Client: The target is an AfsA-related hotdog domain-containing protein from Streptomyces buecherae: MVVSEPAEAAPYGRFVTQLLASTYHRVFAAEGGDHLSGMLLLEAMRQTALLAAGRTYGLTPSRATMATSRVLFRARAEPGLPLTCTAVPGPLGRDAPQRPSVPVTVTLTQYGRRVAEATSTVLQDF

The starting binder is a nanobody: QVQLQESGGGLVQAGGSLRLSCAVSGITAAIQGMYWYRQAPGKQRELVAIILLDGSTFYADSAKGRFTISRDNTKNTVYLQMDNLKPEDTAVYYCNANYNLIDYWGQGTQVTVSS

How does it sit?

Consultant: Every structure and outcome here is a computed prediction, plausible but untested by experiment. Numbering runs sequentially along each chain, without an antibody scheme.

In the binder's CDR2, L52 rests on target L59 and L92, while F58 lies against target R94, P100 and F126. Binder L47, I50 and A60 also meet F126. In CDR1, Y35 hydrogen-bonds to target G58, T60 and Q124, and CDR3 reaches the target around R55 and P61.

Client: True or false: Y35K+N98F would cost the binder some predicted binding.

Consultant: True, a great deal, and the starting design remains the current lead. Binder Y35 supplies a ring for packing as well as hydrogen bonds, and N98 in CDR3 sits against target T60 and P61. The variant cannot be placed reliably. Lysine may fail to replace the tyrosine's interactions, or phenylalanine may crowd its site.

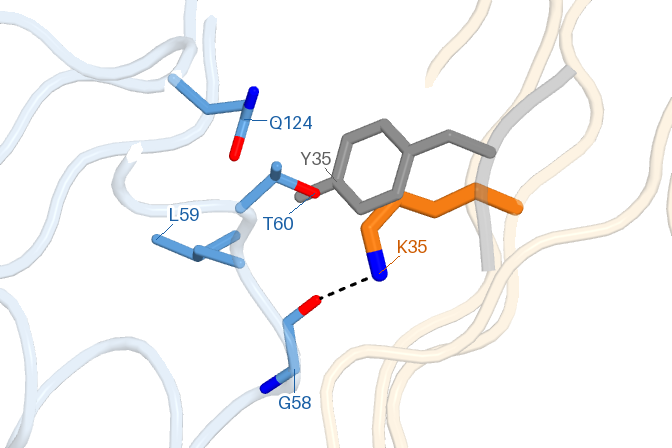
Y35K beside target G58, L59, T60 and Q124, with the old side chain gray, the new one orange and target residues blue. Each close-up shows one of several predicted models, with close polar atoms joined by dashes; the discussion ignores those that don't recur across predictions.

Client: Sort Q32V+L52Q into one of three bins: stronger binder, weaker binder, or no change.

Consultant: A much weaker binder, as modelled, so neither edit is kept. Binder Q32 in CDR1 only grazes target G58, whereas L52 meets two target leucines. No dependable arrangement emerges for the variant. A polar amide probably suits that greasy patch poorly, though the valine may contribute.

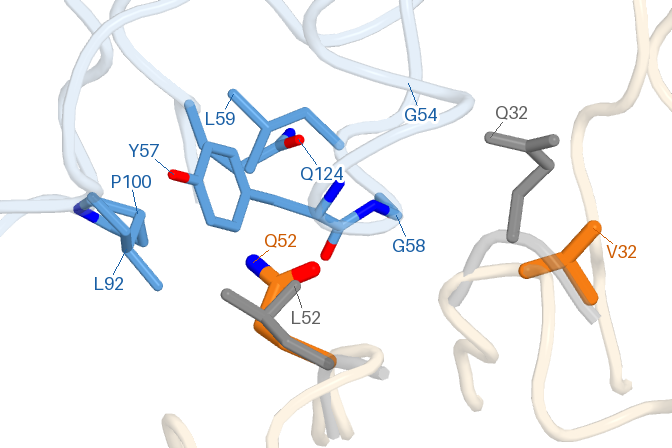
L52Q and Q32V near target Y57, G58, L59 and L92.

Client: Would L52F be preferred over the current lead for engaging the target?

Consultant: Yes, it is predicted to bind better and becomes the current lead. Binder F52 keeps target L59 and L92 and adds Y57 and P100. The larger ring appears to fill this hydrophobic patch more completely. Binder I50 also gains target P100, and F58 gains target R99, although binder Y35 loses its hold on target T60.

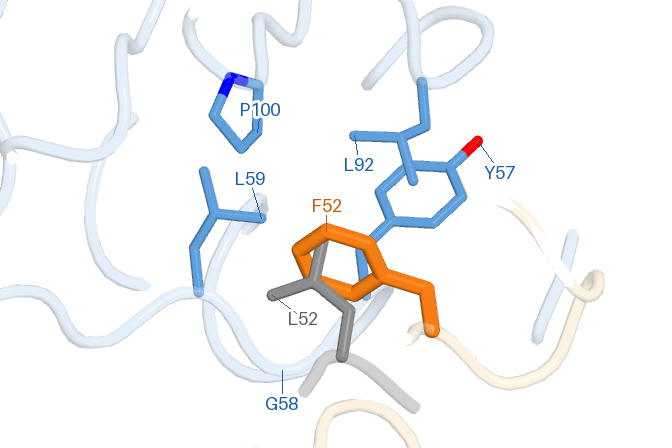
L52F among target Y57, L59, L92 and P100.

Client: How does Q32K+G33A+D103R stack up against the current lead?

Consultant: Far behind on predicted binding, so it is dropped. In the lead, binder Q32 hydrogen-bonds to the backbone of target T56, G33 skims target Y57 and G58, and D103 in CDR3 forms a salt bridge with target R63. The variant's placement is uncertain. Arginine at 103 could turn that attraction into repulsion, but this step cannot separate the edits.

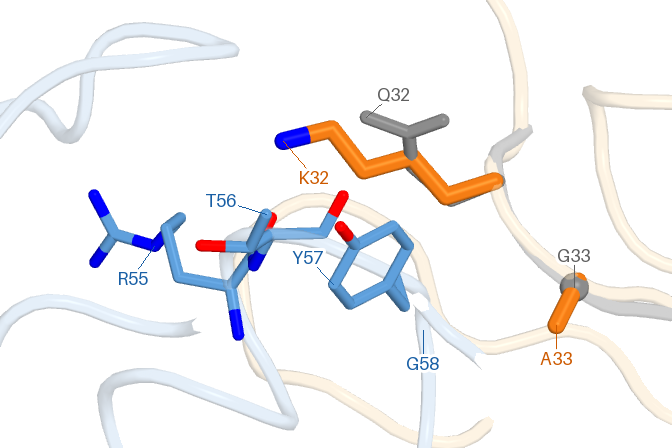
Q32K and G33A, overlaid on the earlier design's pose, near target R55, T56, Y57 and G58.

Client: Would F52L+N96T be a step backward?

Consultant: Yes, modelled binding worsens, and the lead stands. Leucine at binder 52 gives up target Y57 and P100. In CDR3, N96 hydrogen-bonds to target R63, while threonine finds no lasting partner. Either loss could matter, and restored bonds between binder Y35 and target T60 do not compensate.

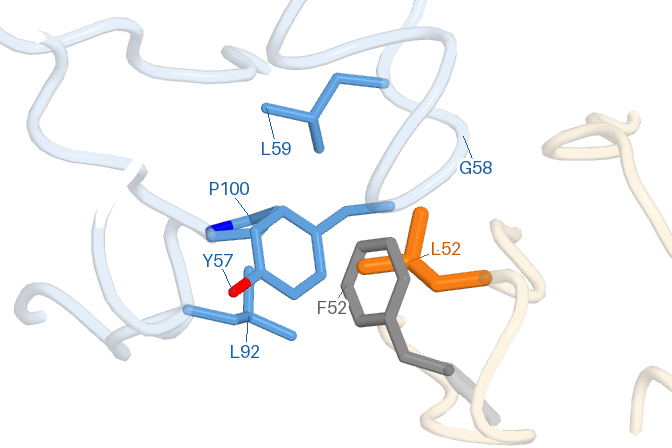
F52L among target Y57, L59, L92 and P100.

Client: Describe the predicted binding consequence of Q32K+N100G.

Consultant: Improvement. Both edits enter the current lead. Binder Q32 touches target Y57 and bonds to the T56 backbone; K32 bonds to the target's R55 backbone instead. Lysine's long arm may suit a carbonyl near the end of that helix. In CDR3, N100 only brushes target R55, and glycine makes no consistent contact. Binder Y35 also regains the target's T60 backbone. Neither edit can take sole credit.

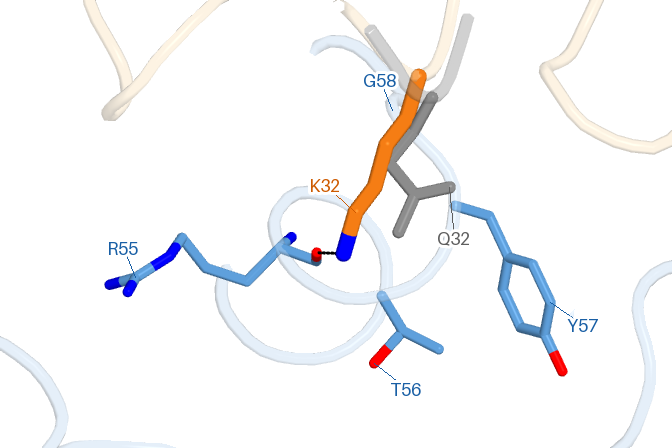
Q32K beside target R55, T56, Y57 and G58.

Client: True or false: G33A+S56Q+Y99T would cost the binder some binding.

Consultant: False; it is predicted to gain, and becomes the current lead. Binder A33 sets a methyl group against target G58. In CDR2, S56 hardly reaches target L92, whereas the longer glutamine lies against it and hydrogen-bonds to its backbone. Neither residue at binder 99 engages steadily. The added contacts plausibly explain the gain. With K32 and A33 both accommodated, D103R looks the likelier cause of the earlier setback.

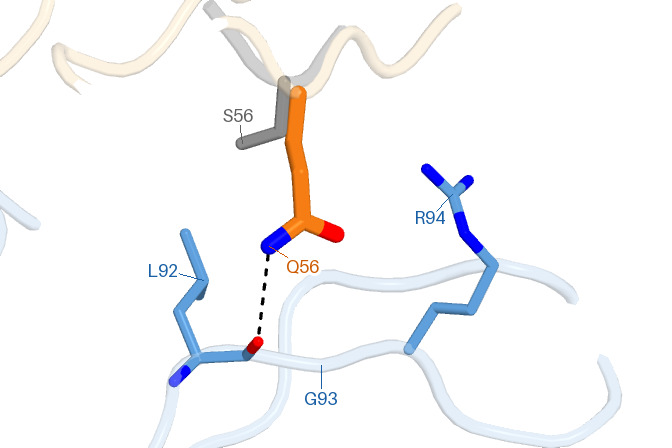
S56Q beside target L92, G93 and R94.

Client: Which bin for K32T+Y59F: stronger, weaker or unchanged?

Consultant: Far weaker in the prediction, so the lead stays. Binder K32 holds the target's R55 backbone and touches Y57, while Y59 in CDR2 only grazes target F126. The variant has no convincing placement. Threonine may be too short for the backbone bond, though removing the tyrosine's hydroxyl could also matter.

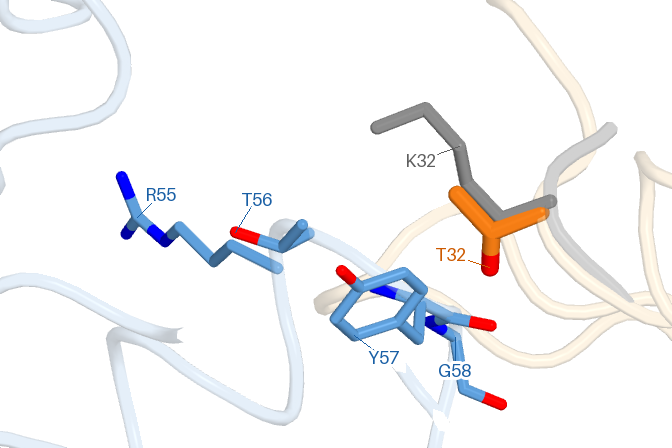
K32T, overlaid on the earlier design's pose, near target R55, T56 and Y57.

Client: Would K32R+Q56S be preferred over the current lead?

Consultant: No, the lead is expected to bind better and is retained. Binder R32 keeps the positive charge, but bonds to the backbone of target T56 in place of R55 and rests on Y57 and G58. Serine at binder 56 loses the bond to target L92 and most of the contact. That shorter reach is a plausible cause, with arginine's share unresolved.

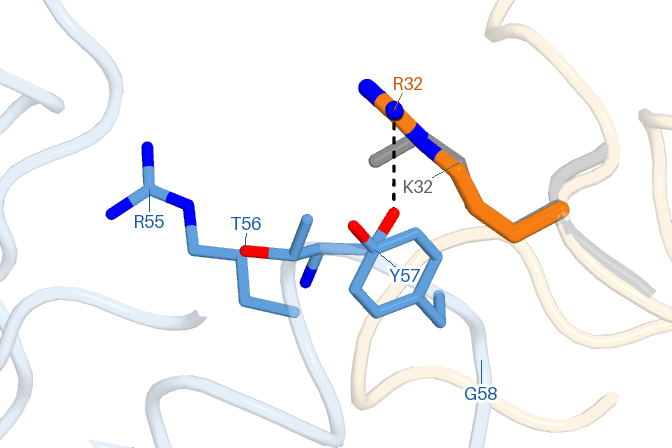
K32R beside target R55, T56, Y57 and G58.

Client: How does Q56V+F58I+N98Y compare with the current lead?

Consultant: Well behind it on computed binding, and nothing carries forward. In the lead, binder F58 spans target R94, Q98, R99, P100 and F126, Q56 bonds to target L92, and N98 meets target G58. Without a trustworthy variant structure, the reasons are guesses: valine's side chain cannot hydrogen-bond, isoleucine lacks a flat face, and tyrosine adds bulk.

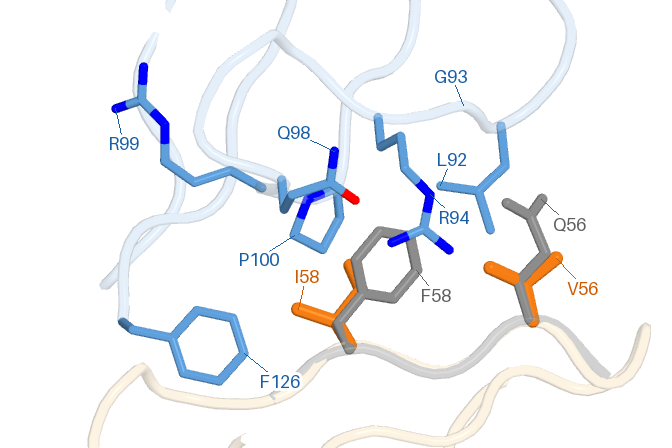
F58I and Q56V, overlaid on the earlier design's pose, near target L92, R94, P100 and F126.

Client: Would A33L+F58T+N98Y set this binder back?

Consultant: Yes, predicted binding worsens sharply, and the lead is unchanged. Binder A33 and N98 both sit against target G58, where larger side chains may not fit. Threonine would probably cover little of the surface under binder F58. The new contacts are too uncertain to tell these explanations apart.

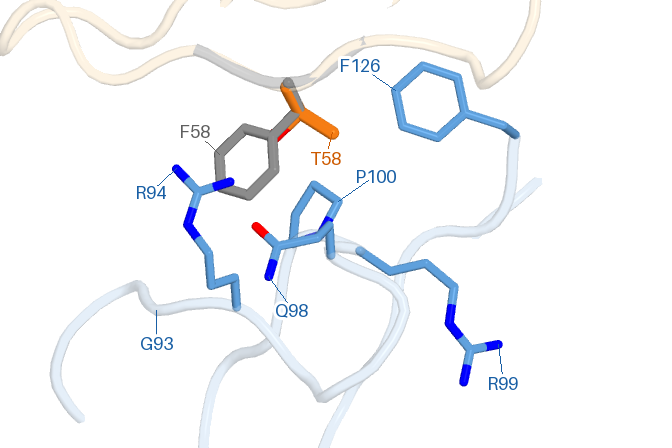
F58T, overlaid on the earlier design's pose, near target R94, R99, P100 and F126.

Client: A verdict on the predicted effect of K32W+I50L+G100W?

Consultant: Decline. It is a large one, so the edits are discarded. Binder K32 bonds to target R55, I50 touches target F126, and G100 lies lightly against target G54, R55 and G58. The variant finds no clear seat. Two tryptophans may overcrowd that helix end, and leucine's different branching may disturb the F126 contact.

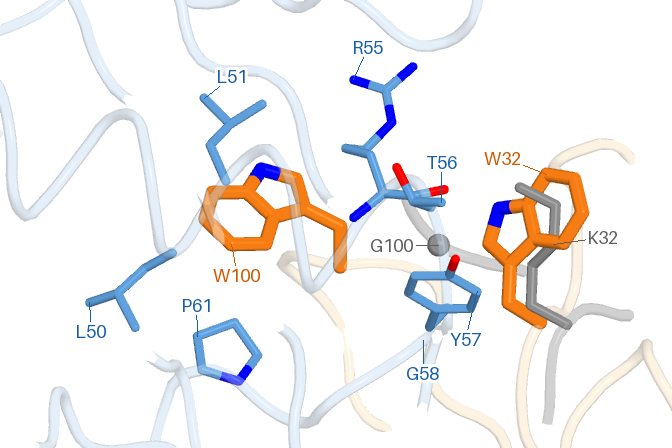
K32W and G100W near target R55, Y57, G58 and P61.

Client: True or false: F58W would cost the binder some binding.

Consultant: True, the predicted loss is large, and F58 stays. No reliable complex emerges, and here a single edit is responsible. Binder F58 fits between the target's R94 to P100 stretch and F126. Tryptophan is also aromatic, so the site seems to depend on the size and shape of the ring.

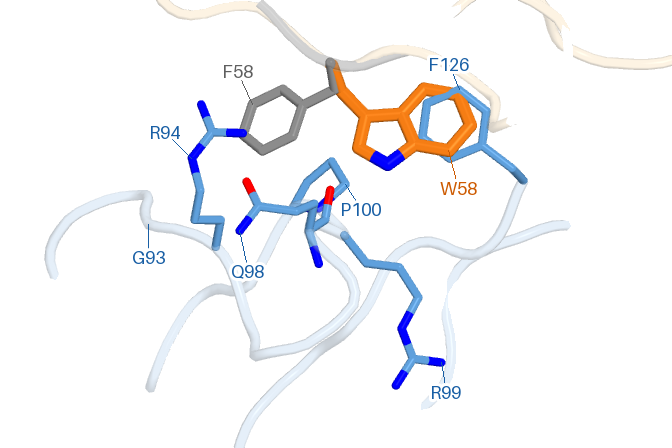
F58W, overlaid on the earlier design's pose, near target R94, Q98, R99, P100 and F126.

Client: Stronger, weaker or no change for Q56S+G100Q?

Consultant: Much weaker, as computed, and the lead holds. Serine would be expected to surrender binder Q56's bond to target L92, while glutamine at 100 adds bulk near target R55. The variant's contacts cannot be read with confidence. Since Q56S accompanied a milder drop earlier, crowding at binder 100 is a reasonable suspicion.

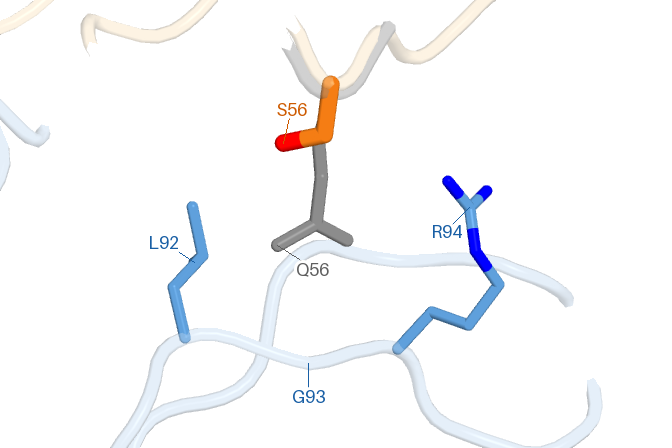
Q56S, overlaid on the earlier design's pose, beside target L92, G93 and R94.

Client: Would T28I+Q56S+T99N be preferred for engaging the target?

Consultant: No, the current lead is modelled to bind better and remains. Binder 28, in CDR1, makes no stable contact either way, and N99 only skims target R55. Serine at 56 again loses the bond to target L92. Binder K32 also loses its bond to target R55, and I50 leaves target F126. Gains elsewhere, including a bond from binder Y37 to target R63, apparently fall short.

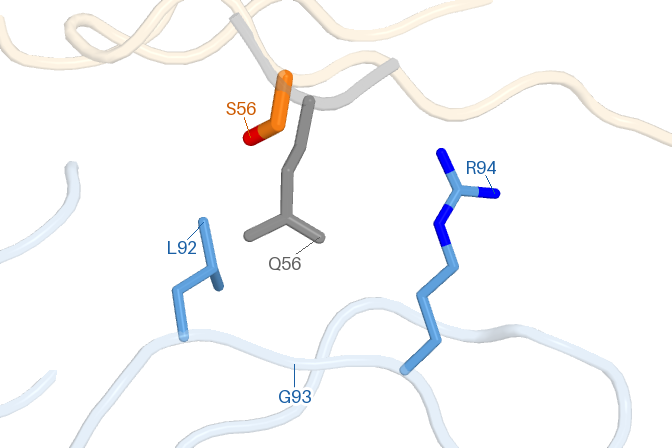
Q56S beside target L92, G93 and R94.

Client: How does T28I+A29S+I102R stack up?

Consultant: Roughly level on predicted binding, so the lead is kept. Binder 28 and 29 in CDR1 and 102 in CDR3 have no persistent target contact before or after, which probably explains why even a new charge makes little difference.

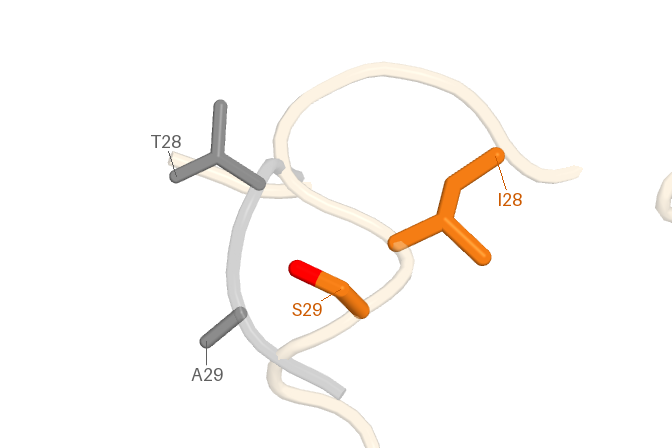
T28I and A29S, with the old binder overlaid on the new pose and no target residue close enough to draw.

Client: Which design comes out best overall?

Consultant: The one carrying Q32K+G33A+L52F+S56Q+Y99T+N100G, predicted to bind far better than the start, with a confidently modelled interface: QVQLQESGGGLVQAGGSLRLSCAVSGITAAIKAMYWYRQAPGKQRELVAIIFLDGQTFYADSAKGRFTISRDNTKNTVYLQMDNLKPEDTAVYYCNANTGLIDYWGQGTQVTVSS

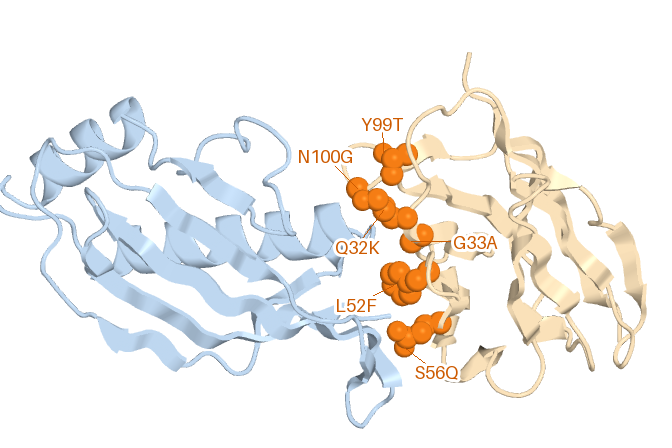
The final complex, with the target pale blue, the binder pale orange and side chains that differ from the start as orange spheres.

Client: What does this target want from a binder?

Consultant: The predictions favor two phenylalanines in CDR2: F52 on target Y57, L59, L92 and P100, and F58 between target R94, P100 and F126. These have the clearest support, from single edits. Binder L47, I50 and A60 complete the hydrophobic surface around target F126.

They also favor side chains that reach the target's backbone with hydrogen bonds: binder K32 to R55, Y35 to G58 and T60, and Q56 to L92. Near target G58, compact residues such as binder A33, N98 and G100 fare well. These preferences come from combined edits and are less certain.

They disfavor tryptophan at binder 58 and, more tentatively, smaller residues there, a polar residue at 52, lysine at 35, short side chains at 32 or 56, bulk at 33, 98 or 100, and a positive charge at 103 near target R63.